# Designing a nanobody against a Streptomyces SH3 domain-containing protein

The target is an SH3 domain-containing protein from Streptomyces, possibly just one domain of it. Its site spans strands, loops and a short helical stretch, mixing charged side chains with small nonpolar ones.

Target sequence: MVTFGIVSAMGAAATTAGAAAADRAGVWAVEGHSFTIRAAASTSSAKLTTIGDSRAKVACTHTPCVRNDNGGSYTCWHGGPSDNDWLKVVWGNRSGWVAAACVEGGRI

Starting nanobody: QVQLQESGGGLVQAGGSLRLSCATSTHNLSKYNMAWFRQAPGKEREFVAVLFGYSGSTDYANSVKNRFTISRDNAKNTVYLQMNSLKPEDTAVYYCAATRNYYADPEASDFDNWGQGTQVTVSS

The two are predicted to dock like this:
């Protein structure tokens, strides 16, 4: 009778470390431009902040980022892209929305 | 969900060139990060090149830098991989992949739409 059961503790430790590091999605400013985090997926909603430094990374609430593909229409900057899809991000101890076409994104 | 269809693979001598095409079903290619991956027999699928949809920025695996170029034609909704100075080590099935997800260092798990692949064989 040898049960093993070998184990769980090893798997748990590896899972915790690897999963947290590997799965975080985020966004940052397109070089030369800024983006605005808003209270809702619409340009008519309140601005929470505007970020212009592409080194400032903002985490999404989920990985991959939660999307609203039917939000308010936007144009990122003069001559820039227009669309109506938005990504949900963390801002402070709350959430916000960014226009998807107006940001770069990746693992952070 | 976008559908992807690769073409342009074949047999080529070392030092030669090929251009792969990836036709897409979308009418808005700019929404997608598009990538090429390749898989040689007995190896893991490896990153080759990515073109970020909205920004148009590109990045390449070190093994293909300065030899391969990813590009797109938004009017034709098609992505290309121009492969120059081919080596036997470039022999693989090449896959086009697409995602709307946002990741800094593209890995195969980051992509949720895949073509069927096209074989590239480089003879010495």
């Amino acid at each position: 009778m040898v049960t093993f059961g070998i184990v769980s503790a090893m798997g748990a430790a590896a899972t915790t470390a690897g999963a947290a590091a590997a799965d975080r999605a985020g966004v940052w400013a397109v070089e030369g431009h800024s983006f605005t985090i808003r209270a809702a997926a619409s340009t008519s909603s309140a601005k929470l902040t505007t970020i212009g430094d592409s080194r400032a990374k903002v985490a999404c609430t989920h990985t991959p980022c939660v999307r609203n593909d039917n939000g308010g229409s936007y144009t990122c900057w003069h001559g820039g892209p227009s669309d109506n899809d938005w990504l949900k991000v963390v801002w402070g101890n709350r959430s916000g929305w960014v226009a998807a076409a107006c940001v770069e994104g990746g693992r952070i | 969900q976008v559908q992807l269809q690769e073409s342009g693979g074949g047999l080529v001598q070392a030092g030669g060139s090929l251009r792969l095409s990836c036709a897409t079903s979308t009418h808005n290619l700019s929404k997608y990060n598009m990538a090429w991956f390749r898989q040689a027999p007995g190896k893991e699928r490896e990153f080759v090149a990515v073109l970020f949809g909205y920004s148009g920025s590109t990045d390449y695996a070190n093994s293909v830098k300065n030899r391969f170029t990813i590009s797109r034609d938004n009017a034709k909704n098609t992505v290309y991989l121009q492969m120059n100075s081919l080596k036997p080590e470039d022999t693989a099935v090449y896959y086009c992949a697409a995602t709307r997800n946002y990741y800094a260092d593209p890995e195969a798990s980051d992509f949720d739409n895949w073509g069927q692949g096209t074989q590239v064989t480089v003879s010495s």

Numbering is sequential along each chain and follows no antibody scheme. Every structure and binding outcome here comes from computation rather than experiment. Each variant is made from, and compared with, the baseline: the best design so far.

## 1. Y54L and E107N

Would this variant bind the target better or worse than the baseline?

Prediction: Worse. In CDR2, binder Y54 hydrogen-bonds to target D83 and D85 and rests against A100 and A101, while binder E107 only grazes target R107. The variant has no reliable pose, but leucine's lack of a hydroxyl and ring may contribute.

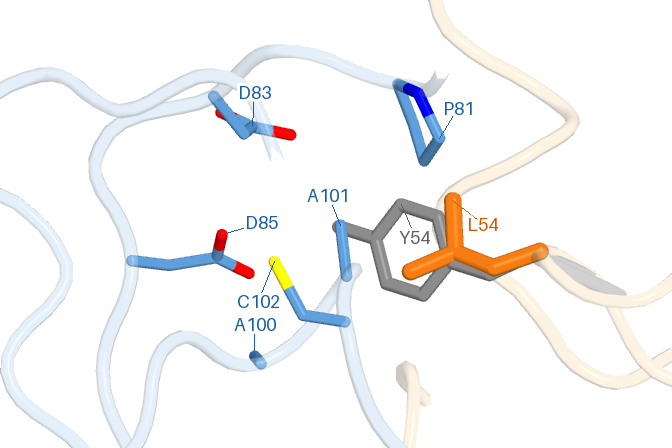
Y54L overlaid on the baseline pose near target D83, D85 and A100, with the old side chain gray, the new orange and target residues blue. Dashes in these pictures mark polar contacts in a single prediction; the text follows the consensus of the predictions, so the two can differ.

## 2. K31H and Y103Q

Do these substitutions leave the target bound more firmly?

Prediction: No, less firmly. Binder K31 in CDR1 forms a salt bridge with target D83, and binder Y103 in CDR3 lies against target T63 and R107. The new pose is uncertain, but mostly neutral histidine would weaken the bridge, and glutamine offers less packing surface.

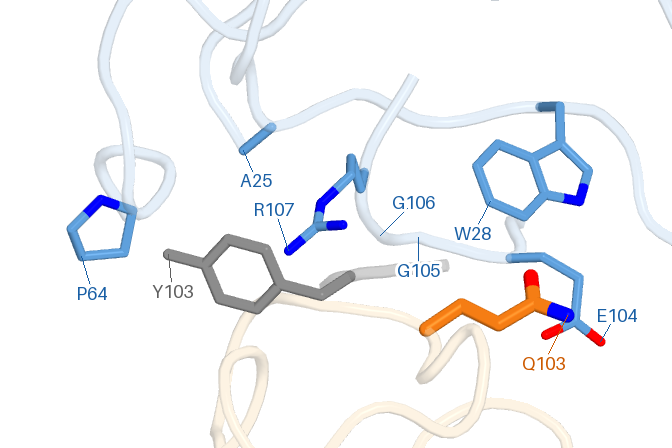
Y103Q near target A25, P64 and R107.

## 3. S55T and Y102D

How is binding affected by this pair?

Prediction: Very negatively. Binder S55 in CDR2 hydrogen-bonds to target E104. Binder Y102 in CDR3 contacts target L87 and G105 and hydrogen-bonds to the backbones of A100 and G106. No dependable pose emerges; plausibly, aspartate suits this partly nonpolar surface poorly, though threonine's extra methyl may also matter.

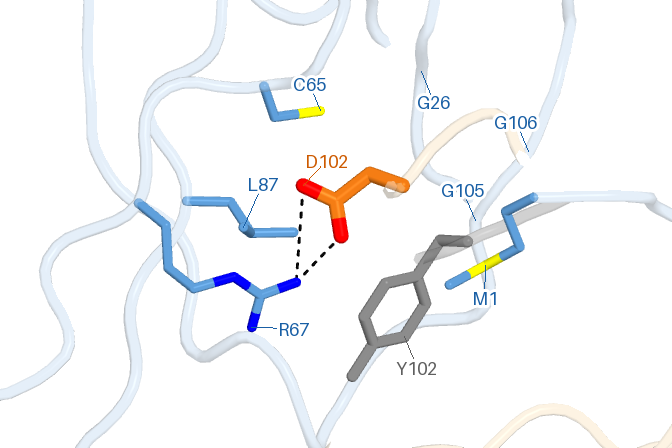
Y102D near target L87, G105 and G106.

## 4. R100Y and Y103D

If these were the only differences from the baseline, would binding remain the same?

Prediction: No, it would decrease sharply. Binder R100 in CDR3 forms salt bridges with target D69 and D85 and contacts R67 despite their like charges. Tyrosine cannot keep those bridges, and aspartate removes the ring at binder position 103. With the pose unresolved, either could be responsible.

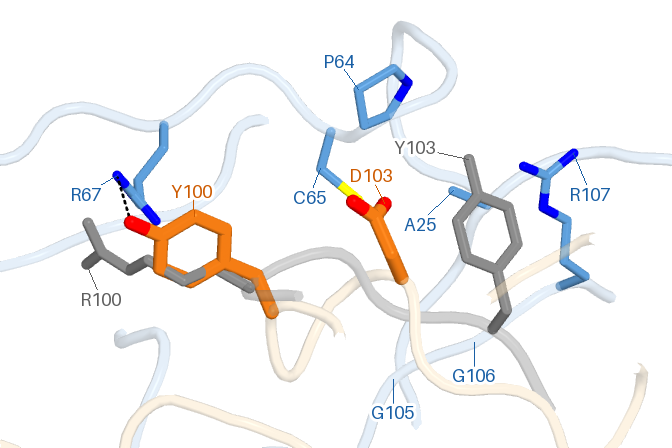
Y103D and R100Y near target P64, R67 and R107.

## 5. N101D and E107R

Is this pair expected to enhance or reduce affinity?

Prediction: Expected to reduce it. In CDR3, binder N101 rests on target P64, and binder E107 lies near target R107. The variant cannot be placed reliably, but a charge against proline and a positive charge near arginine could both be unfavorable.

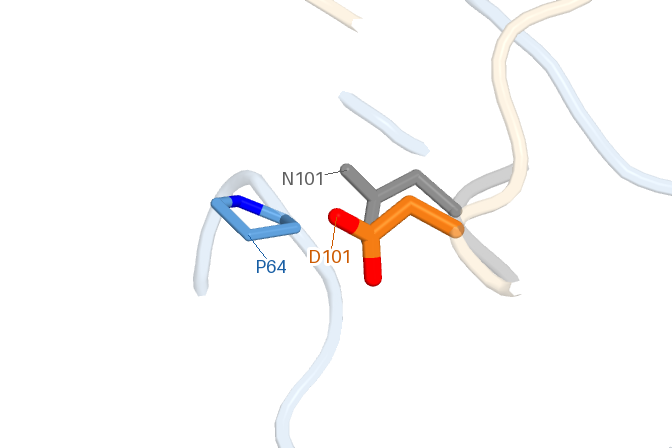
N101D beside target P64.

## 6. Y54M and Y103D

Would this variant bind better or worse than the baseline?

Prediction: Worse. Methionine cannot reproduce binder Y54's hydrogen bonds to target D83 and D85. Aspartate might attract target R107, but it sacrifices the ring that lies against that residue. Both points are inferences, since the pose is unsettled.

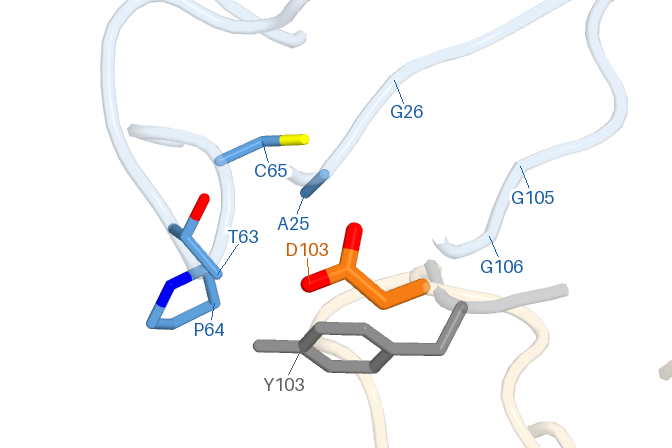
Y103D overlaid on the baseline pose near target T63, P64 and G106.

## 7. Y54F and S55D

Does this pair hold the target more firmly than the baseline does?

Prediction: No, far less firmly. Phenylalanine lacks the hydroxyl that bonds to target D83 and D85, while aspartate puts an acid where serine bonds to target E104. Repulsion is plausible, though there is no trustworthy pose to confirm it.

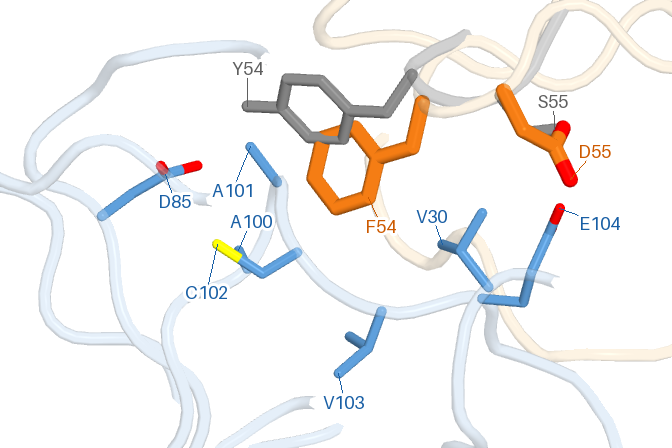
Y54F and S55D overlaid on the baseline pose near target D85, A101 and E104.

## 8. L29I and S55T

How do these substitutions affect binding?

Prediction: Negatively. Binder L29 in CDR1 has no steady target contact, and threonine retains the hydroxyl that binder S55 offers target E104. Branching near the backbone might disturb either loop, but the pose is uncertain and the contacts do not explain the decline.

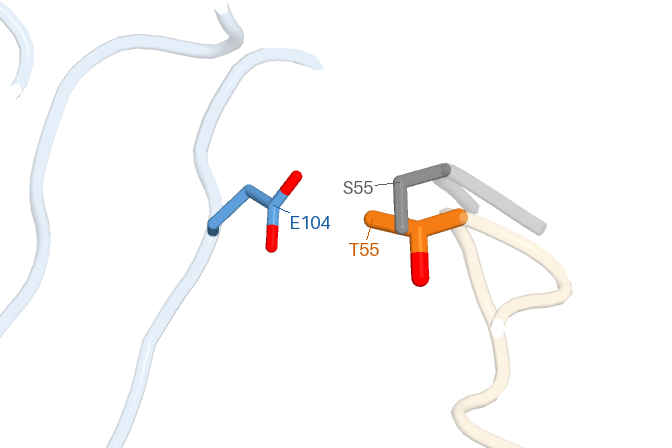
S55T beside target E104.

## 9. R100K and A104G

With only these changes, would binding stay the same?

Prediction: No, it would decrease. Lysine keeps the charge but may not bridge target D69 and D85 as arginine does. Binder A104 brushes target W28 and G105 through R107, and glycine could loosen CDR3 there. No clear pose distinguishes these possibilities.

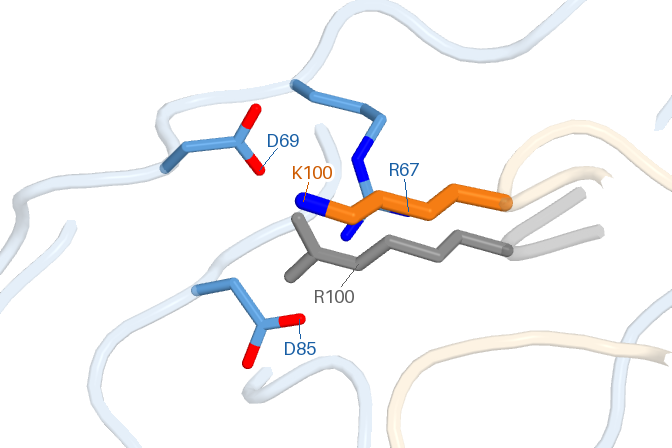
R100K near target R67, D69 and D85.

## 10. R100E and Y102R

Should this pair enhance or reduce affinity?

Prediction: It should reduce it. Glutamate reverses the charge facing target D69 and D85, and arginine replaces the ring against target L87 and G105. Both look like poor matches, although the variant's placement is unreliable. The starting design remains the baseline.

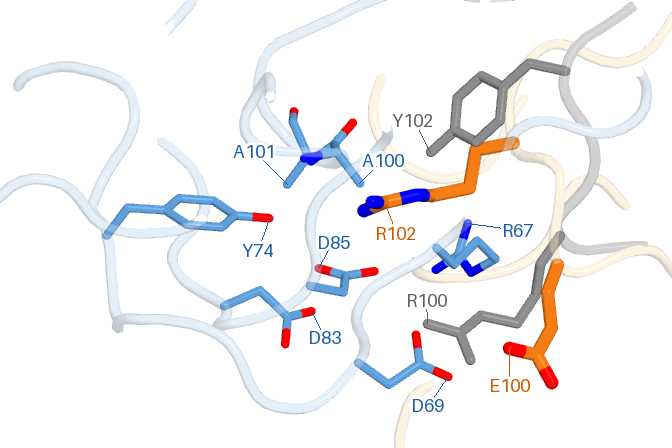
Y102R and R100E overlaid on the baseline pose near target R67, D69, D85 and A100.

## 11. F52M and D110I

Would this variant bind better or worse than the baseline?

Prediction: Better, and both substitutions carry forward. In CDR2, binder F52 has no steady contact, whereas M52 grazes target G105. In CDR3, isoleucine gives up binder D110's salt bridge with target R107 and finds no steady partner.

Elsewhere, binder Y102 switches its backbone hydrogen bond from target G106 to C65. Binder A104 settles against target D23 and R24, while binder Y103 eases off target T63 and R107. The gain may come from this reseating of CDR3, and neither substitution can be credited alone.

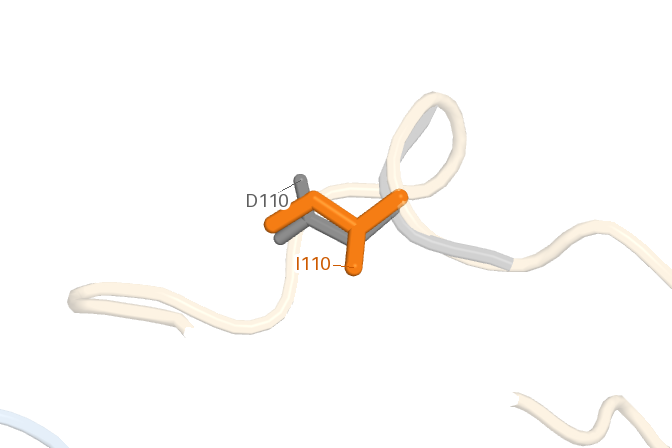
D110I, with the old binder overlaid on the new pose.

## 12. Y103F and A104V

Do these substitutions leave the target bound more firmly?

Prediction: Yes, far more firmly, making this variant the baseline. Binder V104 keeps alanine's contacts with target D23 and R24 and adds T63 and R107. Binder F103, like the tyrosine before it, touches the target only lightly.

Binder Y54 also trades its contacts with target D83, D85 and A100 for packing against V30 and V103 and a hydrogen bond to the A101 backbone. Valine plausibly fills space along the nonpolar parts of the target's side chains, though its effect is not isolated.

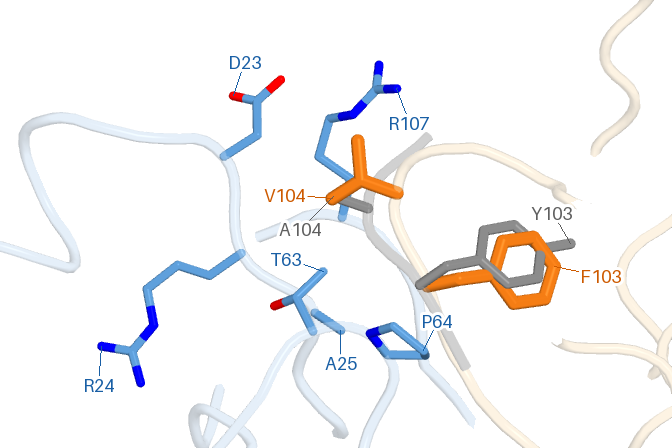
A104V and Y103F near target D23, R24, T63 and R107.

## 13. F103G and V104P

How is binding affected by this pair?

Prediction: Very negatively. Binder P104 keeps valine's partners, adding target A25 and a backbone hydrogen bond with R107, while binder G103 makes only glancing contact. The pose shifts, and binder Y54 returns to its earlier partners. The added contacts do not explain the drop; losing a ring and placing flexible glycine beside rigid proline may distort the loop.

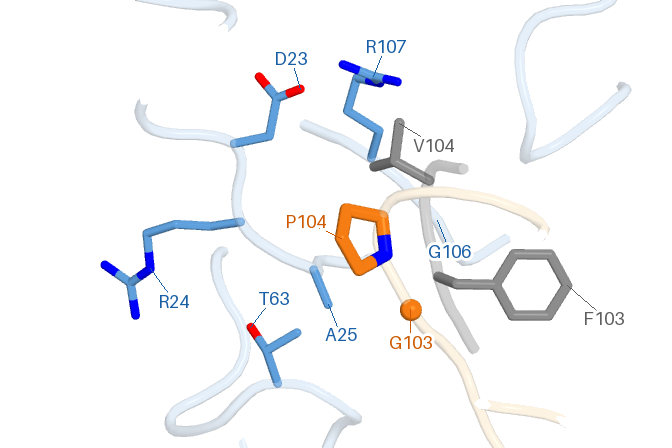
V104P and F103G near target D23, A25 and R107, with the old binder overlaid on the new pose.

## 14. N101D and F103G

If only these residues differed from the baseline, would binding remain the same?

Prediction: No, it would fall steeply. Binder N101 now rests on target C65 and hydrogen-bonds to its backbone, and aspartate's side chain cannot donate such a bond. No reliable pose results. Both variants containing F103G fare badly, suggesting, without proving, that the ring matters despite its light contacts.

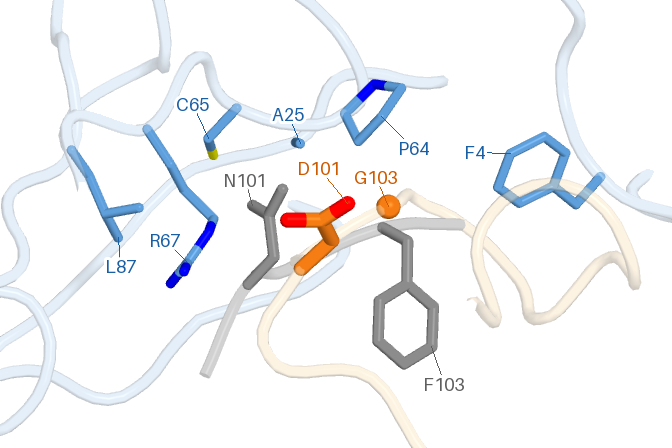
F103G and N101D near target A25, P64, C65 and R67.

## 15. Y54E and S55I

Is this pair expected to enhance or reduce affinity?

Prediction: Expected to reduce it greatly. Binder Y54 lies against target V30, A101, V103 and E104. Glutamate loses that packing and, despite a backbone hydrogen bond, brings a like charge close to E104. Binder I55 loses serine's backbone bond to target E104 and merely brushes W28. The salt bridge from binder K31 to target D83 also disappears. Lost packing and repulsion probably both contribute.

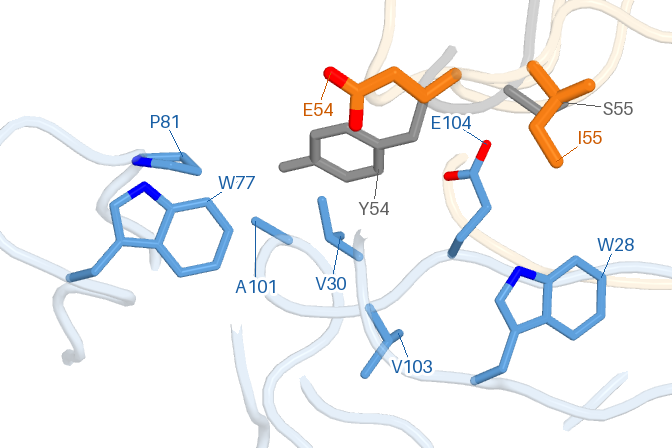
Y54E and S55I near target W28, V30, V103 and E104.

## 16. S30R and S57R

Would this variant bind better or worse than the baseline?

Prediction: Better, and both substitutions are kept. Neither binder position, 30 in CDR1 or 57 in CDR2, contacts the target steadily before or after. Binder R100 no longer sits close to the like charge of target R67. Direct contacts do not explain the gain, though longer-range attraction to the target's acidic residues might.

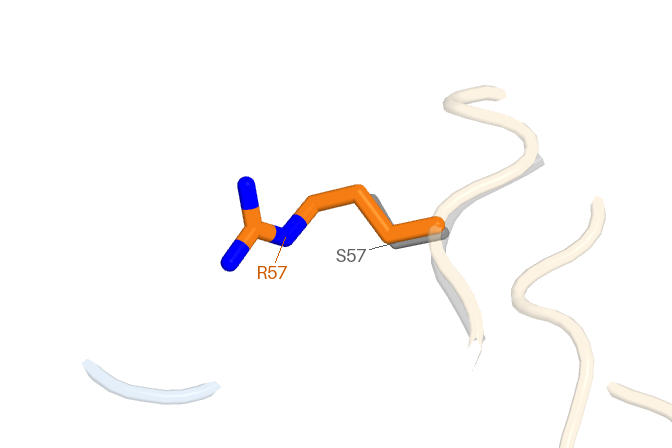
S57R, with no target residue close enough to be drawn.

## What this target wants from a binder

The best design carries S30R, F52M, S57R, Y103F, A104V and D110I. It has a confidently modelled interface and is predicted to bind far better than the start.

Final nanobody: QVQLQESGGGLVQAGGSLRLSCATSTHNLRKYNMAWFRQAPGKEREFVAVLMGYSGRTDYANSVKNRFTISRDNAKNTVYLQMNSLKPEDTAVYYCAATRNYFVDPEASIFDNWGQGTQVTVSS

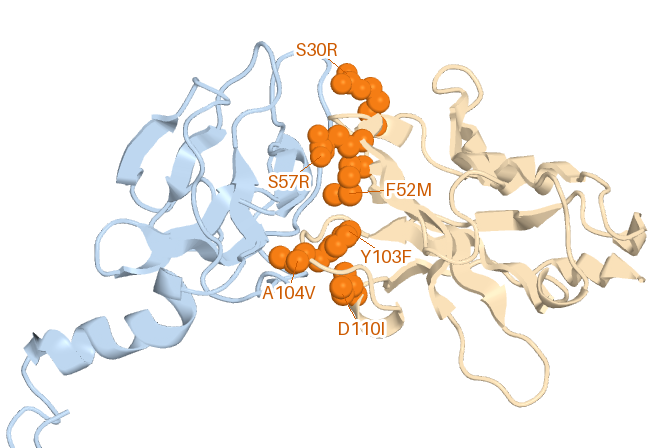
The final complex, with the target pale blue, the binder pale orange and the substituted side chains as orange spheres.

The predictions favor positive side chains facing the target's acidic loop: binder K31 pairs with target D83, and binder R100 with D83 and D85. They favor tyrosine at binder positions 54 and 102, where a ring can cover target V30, V103 or L87 and a hydroxyl can reach exposed backbone. Small, neutral polar residues suit binder positions 55 and 101, beside target E104 and C65. Binder D112 adds a salt bridge with target R67.

In CDR3, the models also prefer an aromatic ring at 103 and valine at 104, and accommodate isoleucine at 110, which ends up against target P64. They disfavor variants with acids at binder positions 54, 55 or 100 through 103, glycine at 103 or 104, or proline at 104. Because all substitutions come in pairs, each single-position preference remains an inference.